Biochemist: The target is an SMI1/KNR4 family protein from Enterobacteriaceae, with this sequence: MKWPLIEDGLPFPSDYIEFINEYGSGRIADFIIIFNPFSKNEDVNFFEQYKFILEGLTYLIESNKDYYNYQLYPKDNGFIPLGVTDNGDYLFWVANSRDNSELWTVAIIAARSPEVEYFDGGLTDFLERLLRN

The starting minibinder is: SLLEPLKPEDAKYAYRKQLEAIAAQIKALIEQYLEALPNYPDKEEREESKKIIEKYQKFFDKLEKKLDELNQ

Backbone model:
């Protein structure tokens, strides 16, 4: 299967590619949905959700840049949406490298809050830790 | 495996909570802009604010349409 590129021509992280190739769209521990770029269901399709979520967050950040202390891709360390929780929290990659998506780490933004929880690892490292606890 | 096939209702549940949160915030933002609108003395500032309101309203309409679809 030929994988699409993310905006600006960057490949998806290889751990995400392996996850989607192995599991497709899935619900993890009855809590987390990871978006899938191949899904025909737009509610879980990566690119449909990417555009939609970034538009909403762009408007919120525009309204109060001091309150929202994060940025959106393609800005430096910009956030890229990749999933959602049952509580409505967003899962993101932090694009902390402009040239190498393998270096991207994960962050979570709680619903209705500007508060960011950063994880020092990639998606599959994050999921592995979550499933252990 | 802890992974399960995604059911249509599972996607709707998680997605609904996300959309409700964003919709409430965008609606509050629109209301703030509308409330401030008559206080702009400069016509150019007023026109720019109206364009912003229209942009946010357009997006809010998309959110409401999606929420209606999710609620059936």
């Amino acid at each position: 299967m030929k994988w699409p590129l993310i905006e600006d021509g960057l490949p998806f992280p290889s751990d995400y590619i392996e996850f989607i190739n192995e599991y497709g769209s899935g619900r993890i521990a009855d809590f987390i949905i990871i978006f899938n770029p191949f899904s025909k269901n737009e509610d879980v399709n990566f690119f449909e959700q990417y555009k939609f979520i970034l538009e909403g967050l762009t408007y919120l950040i525009e309204s109060n840049k001091d309150y929202y202390n994060y940025q959106l891709y393609p800005k430096d360390n910009g956030f890229i949406p990749l999933g959602v929780t049952d509580n409505g929290d967003y899962l993101f990659w932090v694009a902390n490298s402009r040239d190498n998506s393998e270096l991207w780490t994960v962050a979570i933004i709680a619903a209705r809050s500007p508060e960011v929880e950063y994880f020092d690892g990639g998606l599959t490292d994050f999921l592995e830790r979550l499933l252990r606890n | 495996s802890l992974l399960e096939p995604l059911k249509p209702e599972d996607a709707k549940y998680a997605y609904r909570k996300q959309l409700e949160a964003i919709a409430a915030q965008i609606k509050a933002l629109i209301e703030q802009y509308l409330e401030a609108l008559p206080n702009y003395p400069d016509k150019e500032e007023r026109e720019e604010s109206k364009k912003i309101i229209e942009k946010y309203q357009k997006f809010f309409d998309k959110l409401e349409k999606k929420l209606d679809e999710l609620n059936q």

Structural biologist: All the structures and effects on binding here are a model's predictions, presumably reasonable but not measured.

Biochemist: The binder's strand residue L3 rests on target F19, Y23 and I28, and A21, in its first helix, on target R112. Would you expect L3->I with A21->N to help engagement?

Structural biologist: Yes, they should help, and this becomes the parent sequence. I3 contacts target Y23 and L131. N21 stays against R112 and hydrogen-bonds to it and to the target's N87 backbone. Alanine's side chain cannot make such bonds, which may explain the gain, though neither change is seen alone.

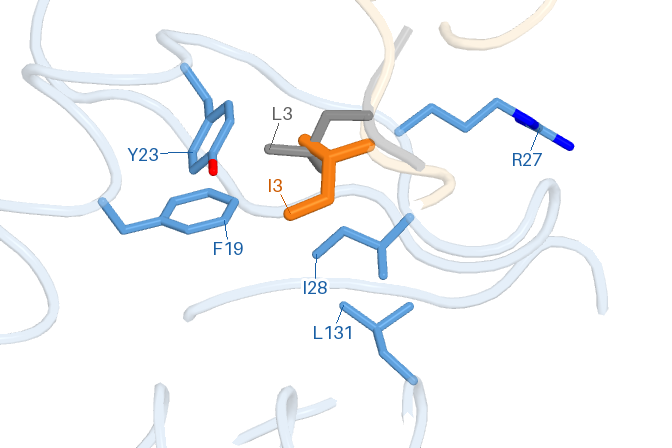
L3->I near target F19, Y23, I28 and L131, with the old side chain gray, the new one orange and target residues blue. These views use one predicted model apiece and draw its polar contacts as dashes; only those that persist from model to model count as bonds in the text.

Biochemist: Binder I26, in the first helix, lies against target Y59 and L60. Does I26->Y strengthen or weaken the complex?

Structural biologist: It is predicted to weaken it, so the parent sequence stays. The binder cannot be placed reliably; perhaps tyrosine is too bulky here.

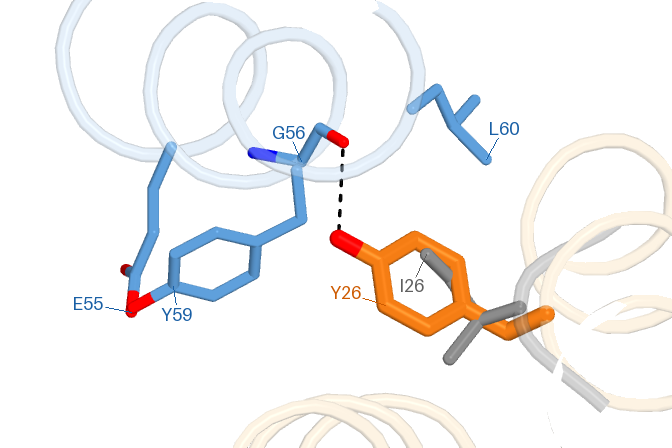
I26->Y beside target Y59 and L60.

Biochemist: Binder L2, in the opening loop, makes a backbone hydrogen bond with target A29. F59, in the second helix, covers target E55, G56 and Y59. With L2->D and F59->L, would this be a poorer binder?

Structural biologist: Yes, a much poorer one in the prediction, with no dependable binding arrangement. Glycine leaves room on the target helix that a flat ring may fill better than leucine, but the new aspartate could also be responsible.

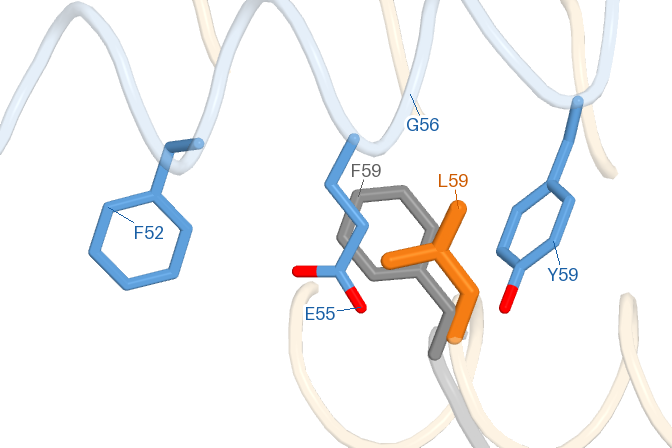
F59->L near target E55, G56 and Y59.

Biochemist: Binder E4 pairs its backbone with target R27 and sits near target D30. Y56, in the second helix, touches target Y59 and hydrogen-bonds to E62. Keep, cut or indifferent on E4->M with Y56->S?

Structural biologist: Cut; predicted binding worsens, and the placement is uncertain. Serine probably cannot replace tyrosine's reach and packing, though methionine may contribute.

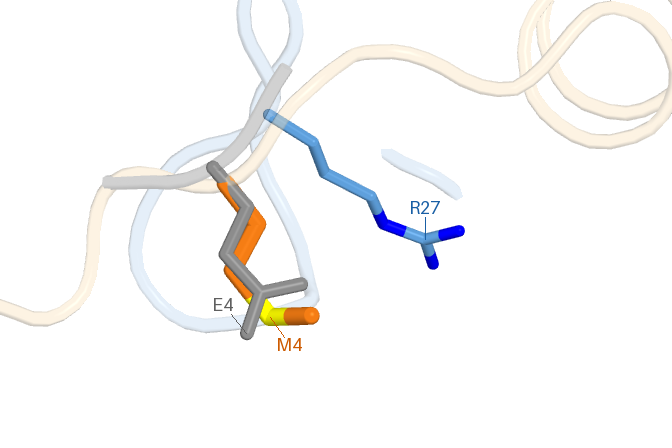
E4->M beside target R27.

Biochemist: Binder K55 lies along target Y59 and forms a salt bridge with target E62. Would K55->W help engagement?

Structural biologist: No, it should hinder it severely. No trustworthy arrangement emerges, but lysine plausibly does two jobs, packing with its stem and pairing charges with its tip. Tryptophan adds bulk and has no charge.

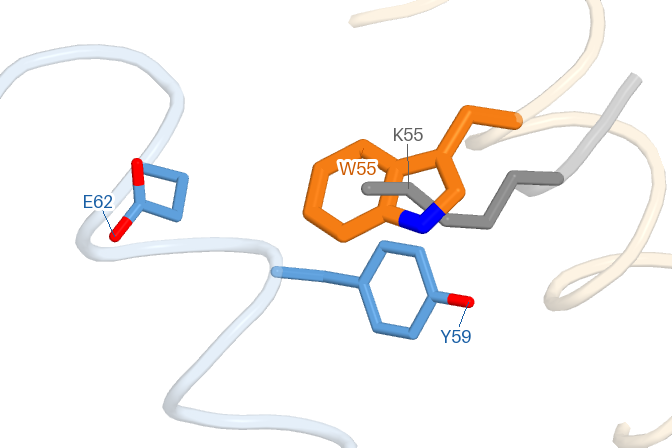
K55->W near target Y59 and E62.

Biochemist: Binder N21 bonds to target R112 and the N87 backbone, while Y56 meets target Y59 and E62. Do N21->E and Y56->W strengthen or weaken the complex?

Structural biologist: They weaken the modelled complex and leave its geometry unresolved. Glutamate might seem suited to R112, but it lacks asparagine's hydrogen-bond donor, and tryptophan lacks tyrosine's hydroxyl. Either loss could matter.

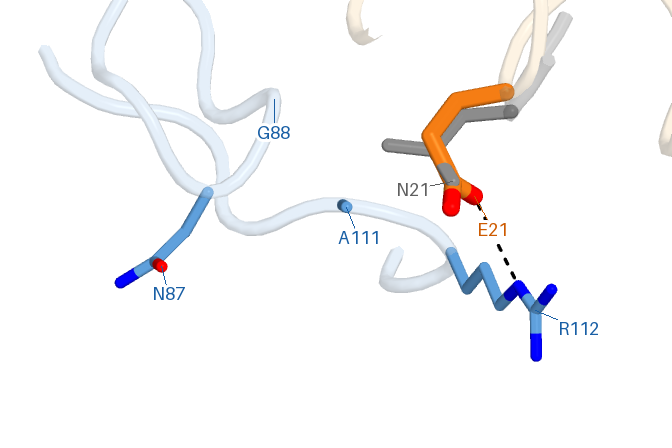
N21->E near target N87 and R112.

Biochemist: Binder L2 has its backbone bond to target A29, and K17, in the first helix, grazes target D86. Suppose L2->P and K17->N were present. Would binding be poorer?

Structural biologist: No, it is predicted to be about as good, and the parent sequence stays. P2 keeps the backbone bond and touches target L131, while N17 bonds to the D86 backbone. Extra contacts need not add up to a gain.

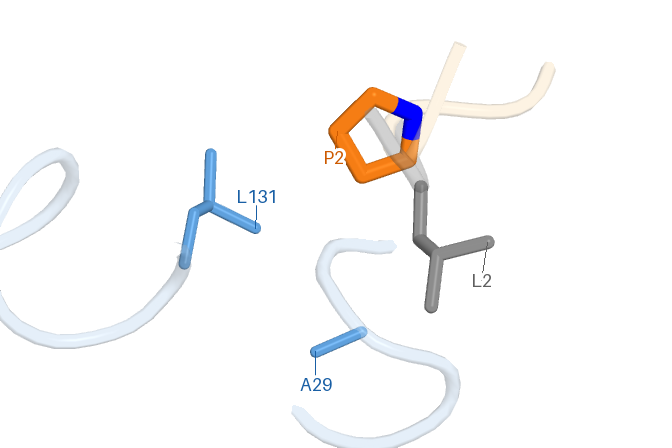
L2->P beside target A29 and L131.

Biochemist: Binder L6, in the loop after the strand, nestles against target S25, I33 and V44, with a backbone bond to S25. Your call on L6->H?

Structural biologist: Cut; computed binding worsens, and the docking is doubtful. A polar ring probably suits the greasy I33 and V44 less well than leucine.

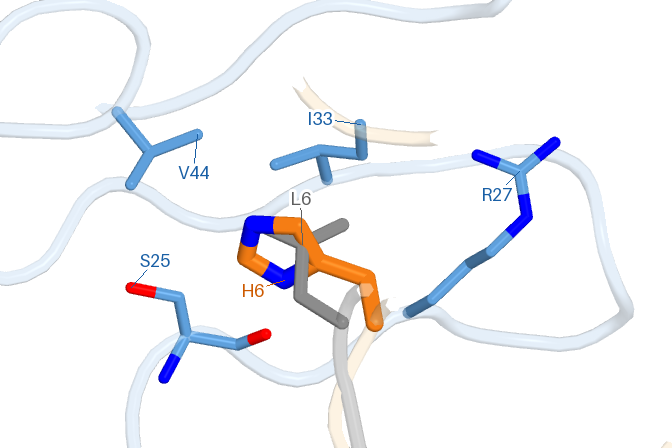
L6->H among target S25, I33 and V44.

Biochemist: Binder E4 pairs with the target's R27 backbone near D30, and I22, in the first helix, touches target Y90. Would you expect E4->S with I22->L to help?

Structural biologist: Yes, they should help greatly, giving a new parent sequence. S4 preserves the strand pairing without putting a negative charge beside D30, and L22 sits against target G56. Less repulsion, a better fit, or both could account for it.

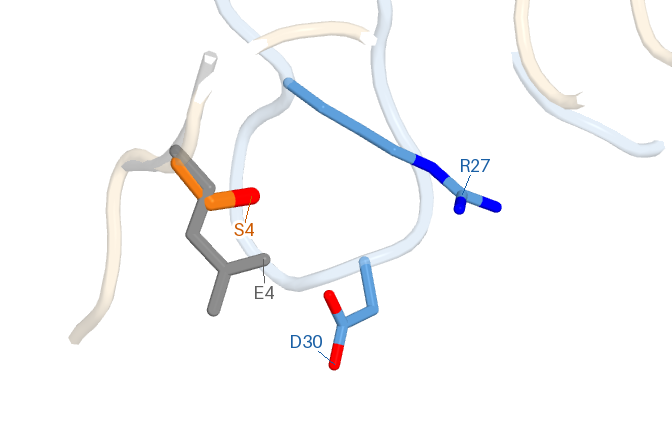
E4->S near target R27 and D30.

Biochemist: In the binder's first helix, E20 only brushes target R112, while Q25 rests on L60 and R112. Do E20->Q and Q25->Y strengthen or weaken the complex?

Structural biologist: They weaken it sharply in the prediction. Y25 adds bonds to the target's A111 and R112 backbone, but binder N21 loses its hold on R112, and Q20 has no lasting contact. The ring may disrupt a better arrangement, or E20's charge may be missed.

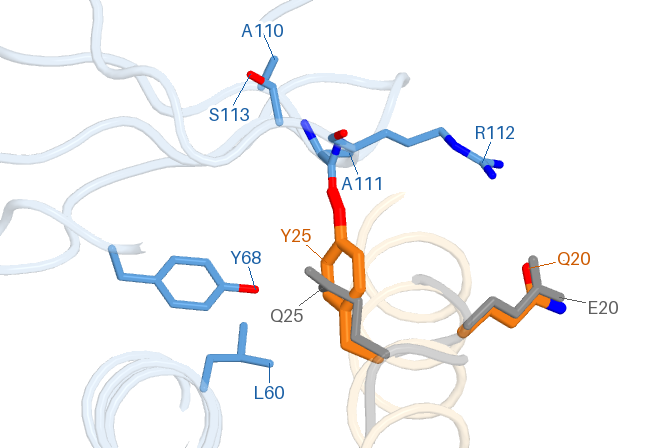
Q25->Y and E20->Q, with target L60, A111 and R112.

Biochemist: Binder I3 sits on target Y23, and E20 is at the fringe of target R112. Would I3->E with E20->K make a poorer binder?

Structural biologist: Yes, far poorer, as modelled. E3 gives up Y23 and only skims target R27, and K20 finds no steady partner. Binder L2 loses its bond to A29, and N21 lets go of R112. Lost hydrophobic packing and a positive charge near arginine are both plausible causes.

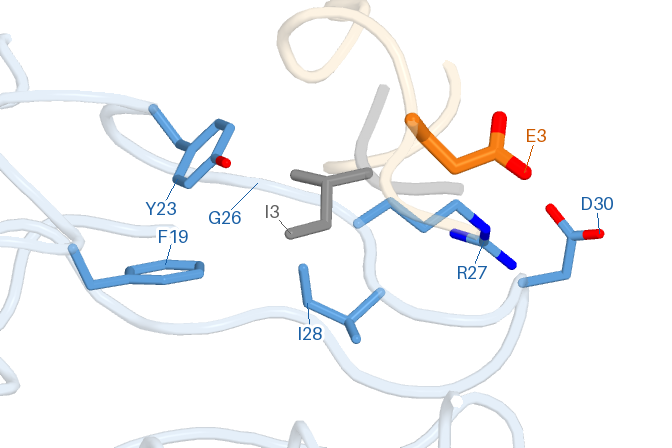
I3->E near target Y23, R27 and I28.

Biochemist: Binder A11, early in the first helix, lightly touches target I33, N41, D43 and V44. K62, in the second, forms a salt bridge with target E55. Your call on A11->I with K62->A?

Structural biologist: Cut; expected binding worsens. I11 presses on D43 and V44, but the salt bridge goes, as do hydrogen bonds from binder L6, Q18 and N21. The larger side chain may nudge the binder out of position, on top of the lost charge pair.

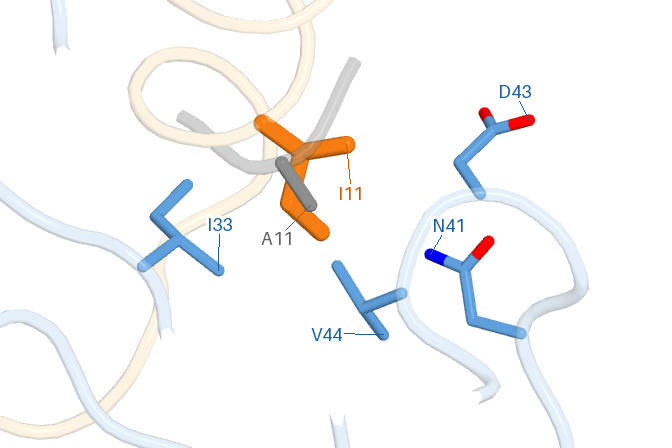
A11->I near target I33, N41, D43 and V44.

Biochemist: Binder S4 pairs with the target's R27 backbone, and A11 has those light contacts. Would S4->L with A11->G help engagement?

Structural biologist: No, they should hinder it badly. L4 keeps the pairing and G11 still grazes target D43 and V44, but binder D10 loses its salt bridge with R27. Glycine may loosen the helix there, and leucine may suit the charged surroundings poorly.

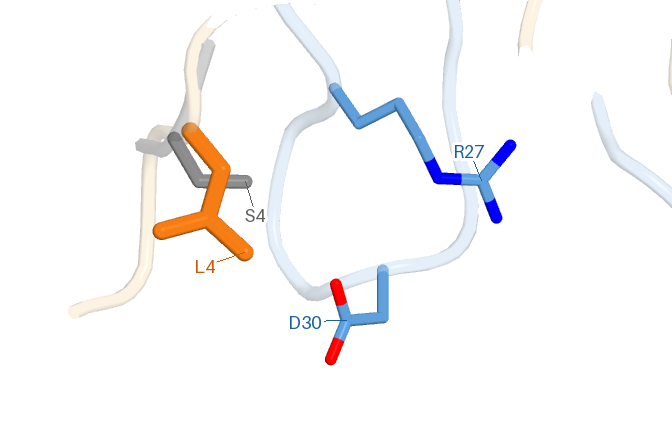
S4->L beside target R27 and D30.

Biochemist: In the binder's first helix, Q18 hydrogen-bonds to target Q49 and contacts I53 and Y90, while L29 touches target S63. Do Q18->M and L29->K strengthen or weaken the complex?

Structural biologist: They are predicted to weaken it greatly. M18 fits against target I53, V84 and Y90 but drops the Q49 bond, and K29 still touches S63. The missing polar bond is one suspect, and the new charge another.

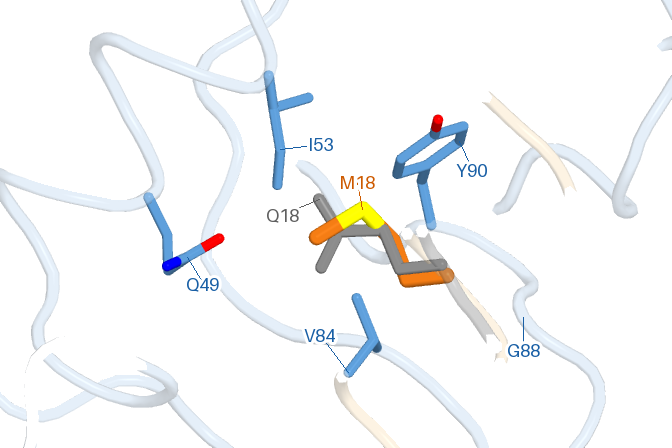
Q18->M among target Q49, I53, V84 and Y90.

Biochemist: Again take binder Q18, bonded to target Q49, and E20, beside target R112. With Q18->F and E20->Y, would binding be poorer?

Structural biologist: Yes, much poorer by prediction. F18 keeps target I53 and Y90 without bonding to Q49, Y20 makes no stable contact, and binder N21 loses its bond to N87. Packing alone may not suffice at 18, although every variant replacing E20 also fares badly.

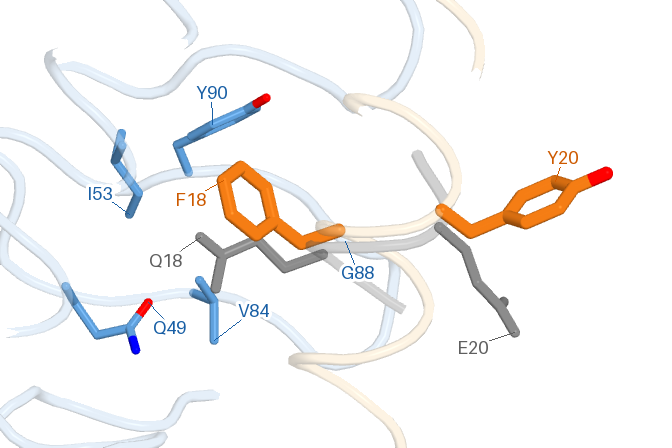
Q18->F and E20->Y, with target Q49, I53 and Y90.

Biochemist: What is your call on Q18->R alone, where the binder's glutamine meets target Q49, I53 and Y90?

Structural biologist: Keep; predicted binding improves, and this is the new parent sequence. R18 retains the Q49 bond, adds one to the target's D43 backbone and lies against F52 and V84. Arginine seems to offer both a long stem for packing and the hydrogen-bonding tip that methionine and phenylalanine lack.

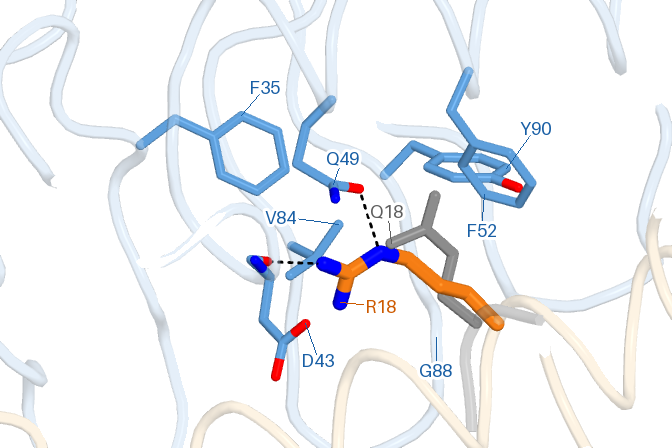
Q18->R among target D43, Q49, F52 and V84.

Biochemist: In the binder's first helix, Y15 contacts target D43, Q49 and F52, while A23 has no persistent target contact. Would you expect Y15->M with A23->M to help?

Structural biologist: Yes, they should help, and both carry forward. M15 keeps D43 and F52, M23 stays clear of the target, and binder Y13 gains contact with target D86. Flexible methionine might fit better beside R18, but the contacts do not clearly explain the gain.

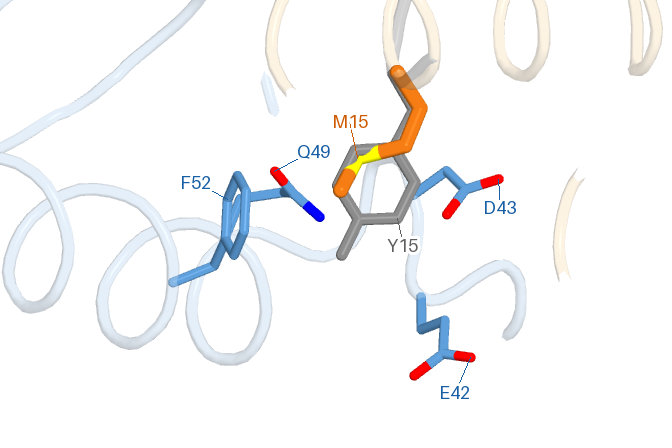
Y15->M near target D43, Q49 and F52.

Biochemist: Which design comes out best overall?

Structural biologist: That last one, carrying L3->I, E4->S, Y15->M, Q18->R, A21->N, I22->L and A23->M. It is predicted to bind far better than the start, with a confidently modelled interface.

Its sequence is: SLISPLKPEDAKYAMRKRLENLMAQIKALIEQYLEALPNYPDKEEREESKKIIEKYQKFFDKLEKKLDELNQ

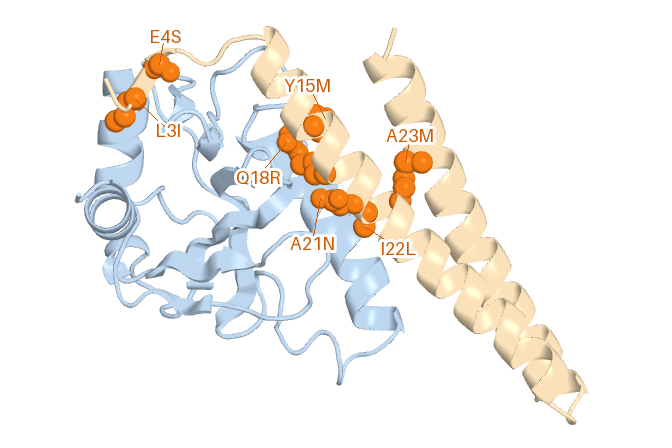
The final complex, with the target pale blue, the binder pale orange and side chains that differ from the start as orange spheres.

Biochemist: So what does this target want from a binder?

Structural biologist: The predictions favor an opening segment whose backbone pairs with target S25, R27 and A29. It carries hydrophobic I3 against target F19 and Y23, small uncharged S4, and L6 against I33 and V44, with D10 countering R27 nearby.

In the binder's first helix, they favor nonpolar M15, L19 and L22 around target F52, with hydrogen-bonding side chains alongside: R18 for target D43 and Q49, and N21 for N87 and R112. In the second, they favor aromatic Y56 and F59 against target Y59, and lysines 55 and 62 opposite target E62 and E55.

The clearest things to avoid are histidine at binder position 6, tyrosine at 26 and tryptophan at 55. Paired changes also caution against acids at 3 and 4, nonpolar residues at 18, a ring at 25, and replacing A11 or E20, though their individual effects remain uncertain.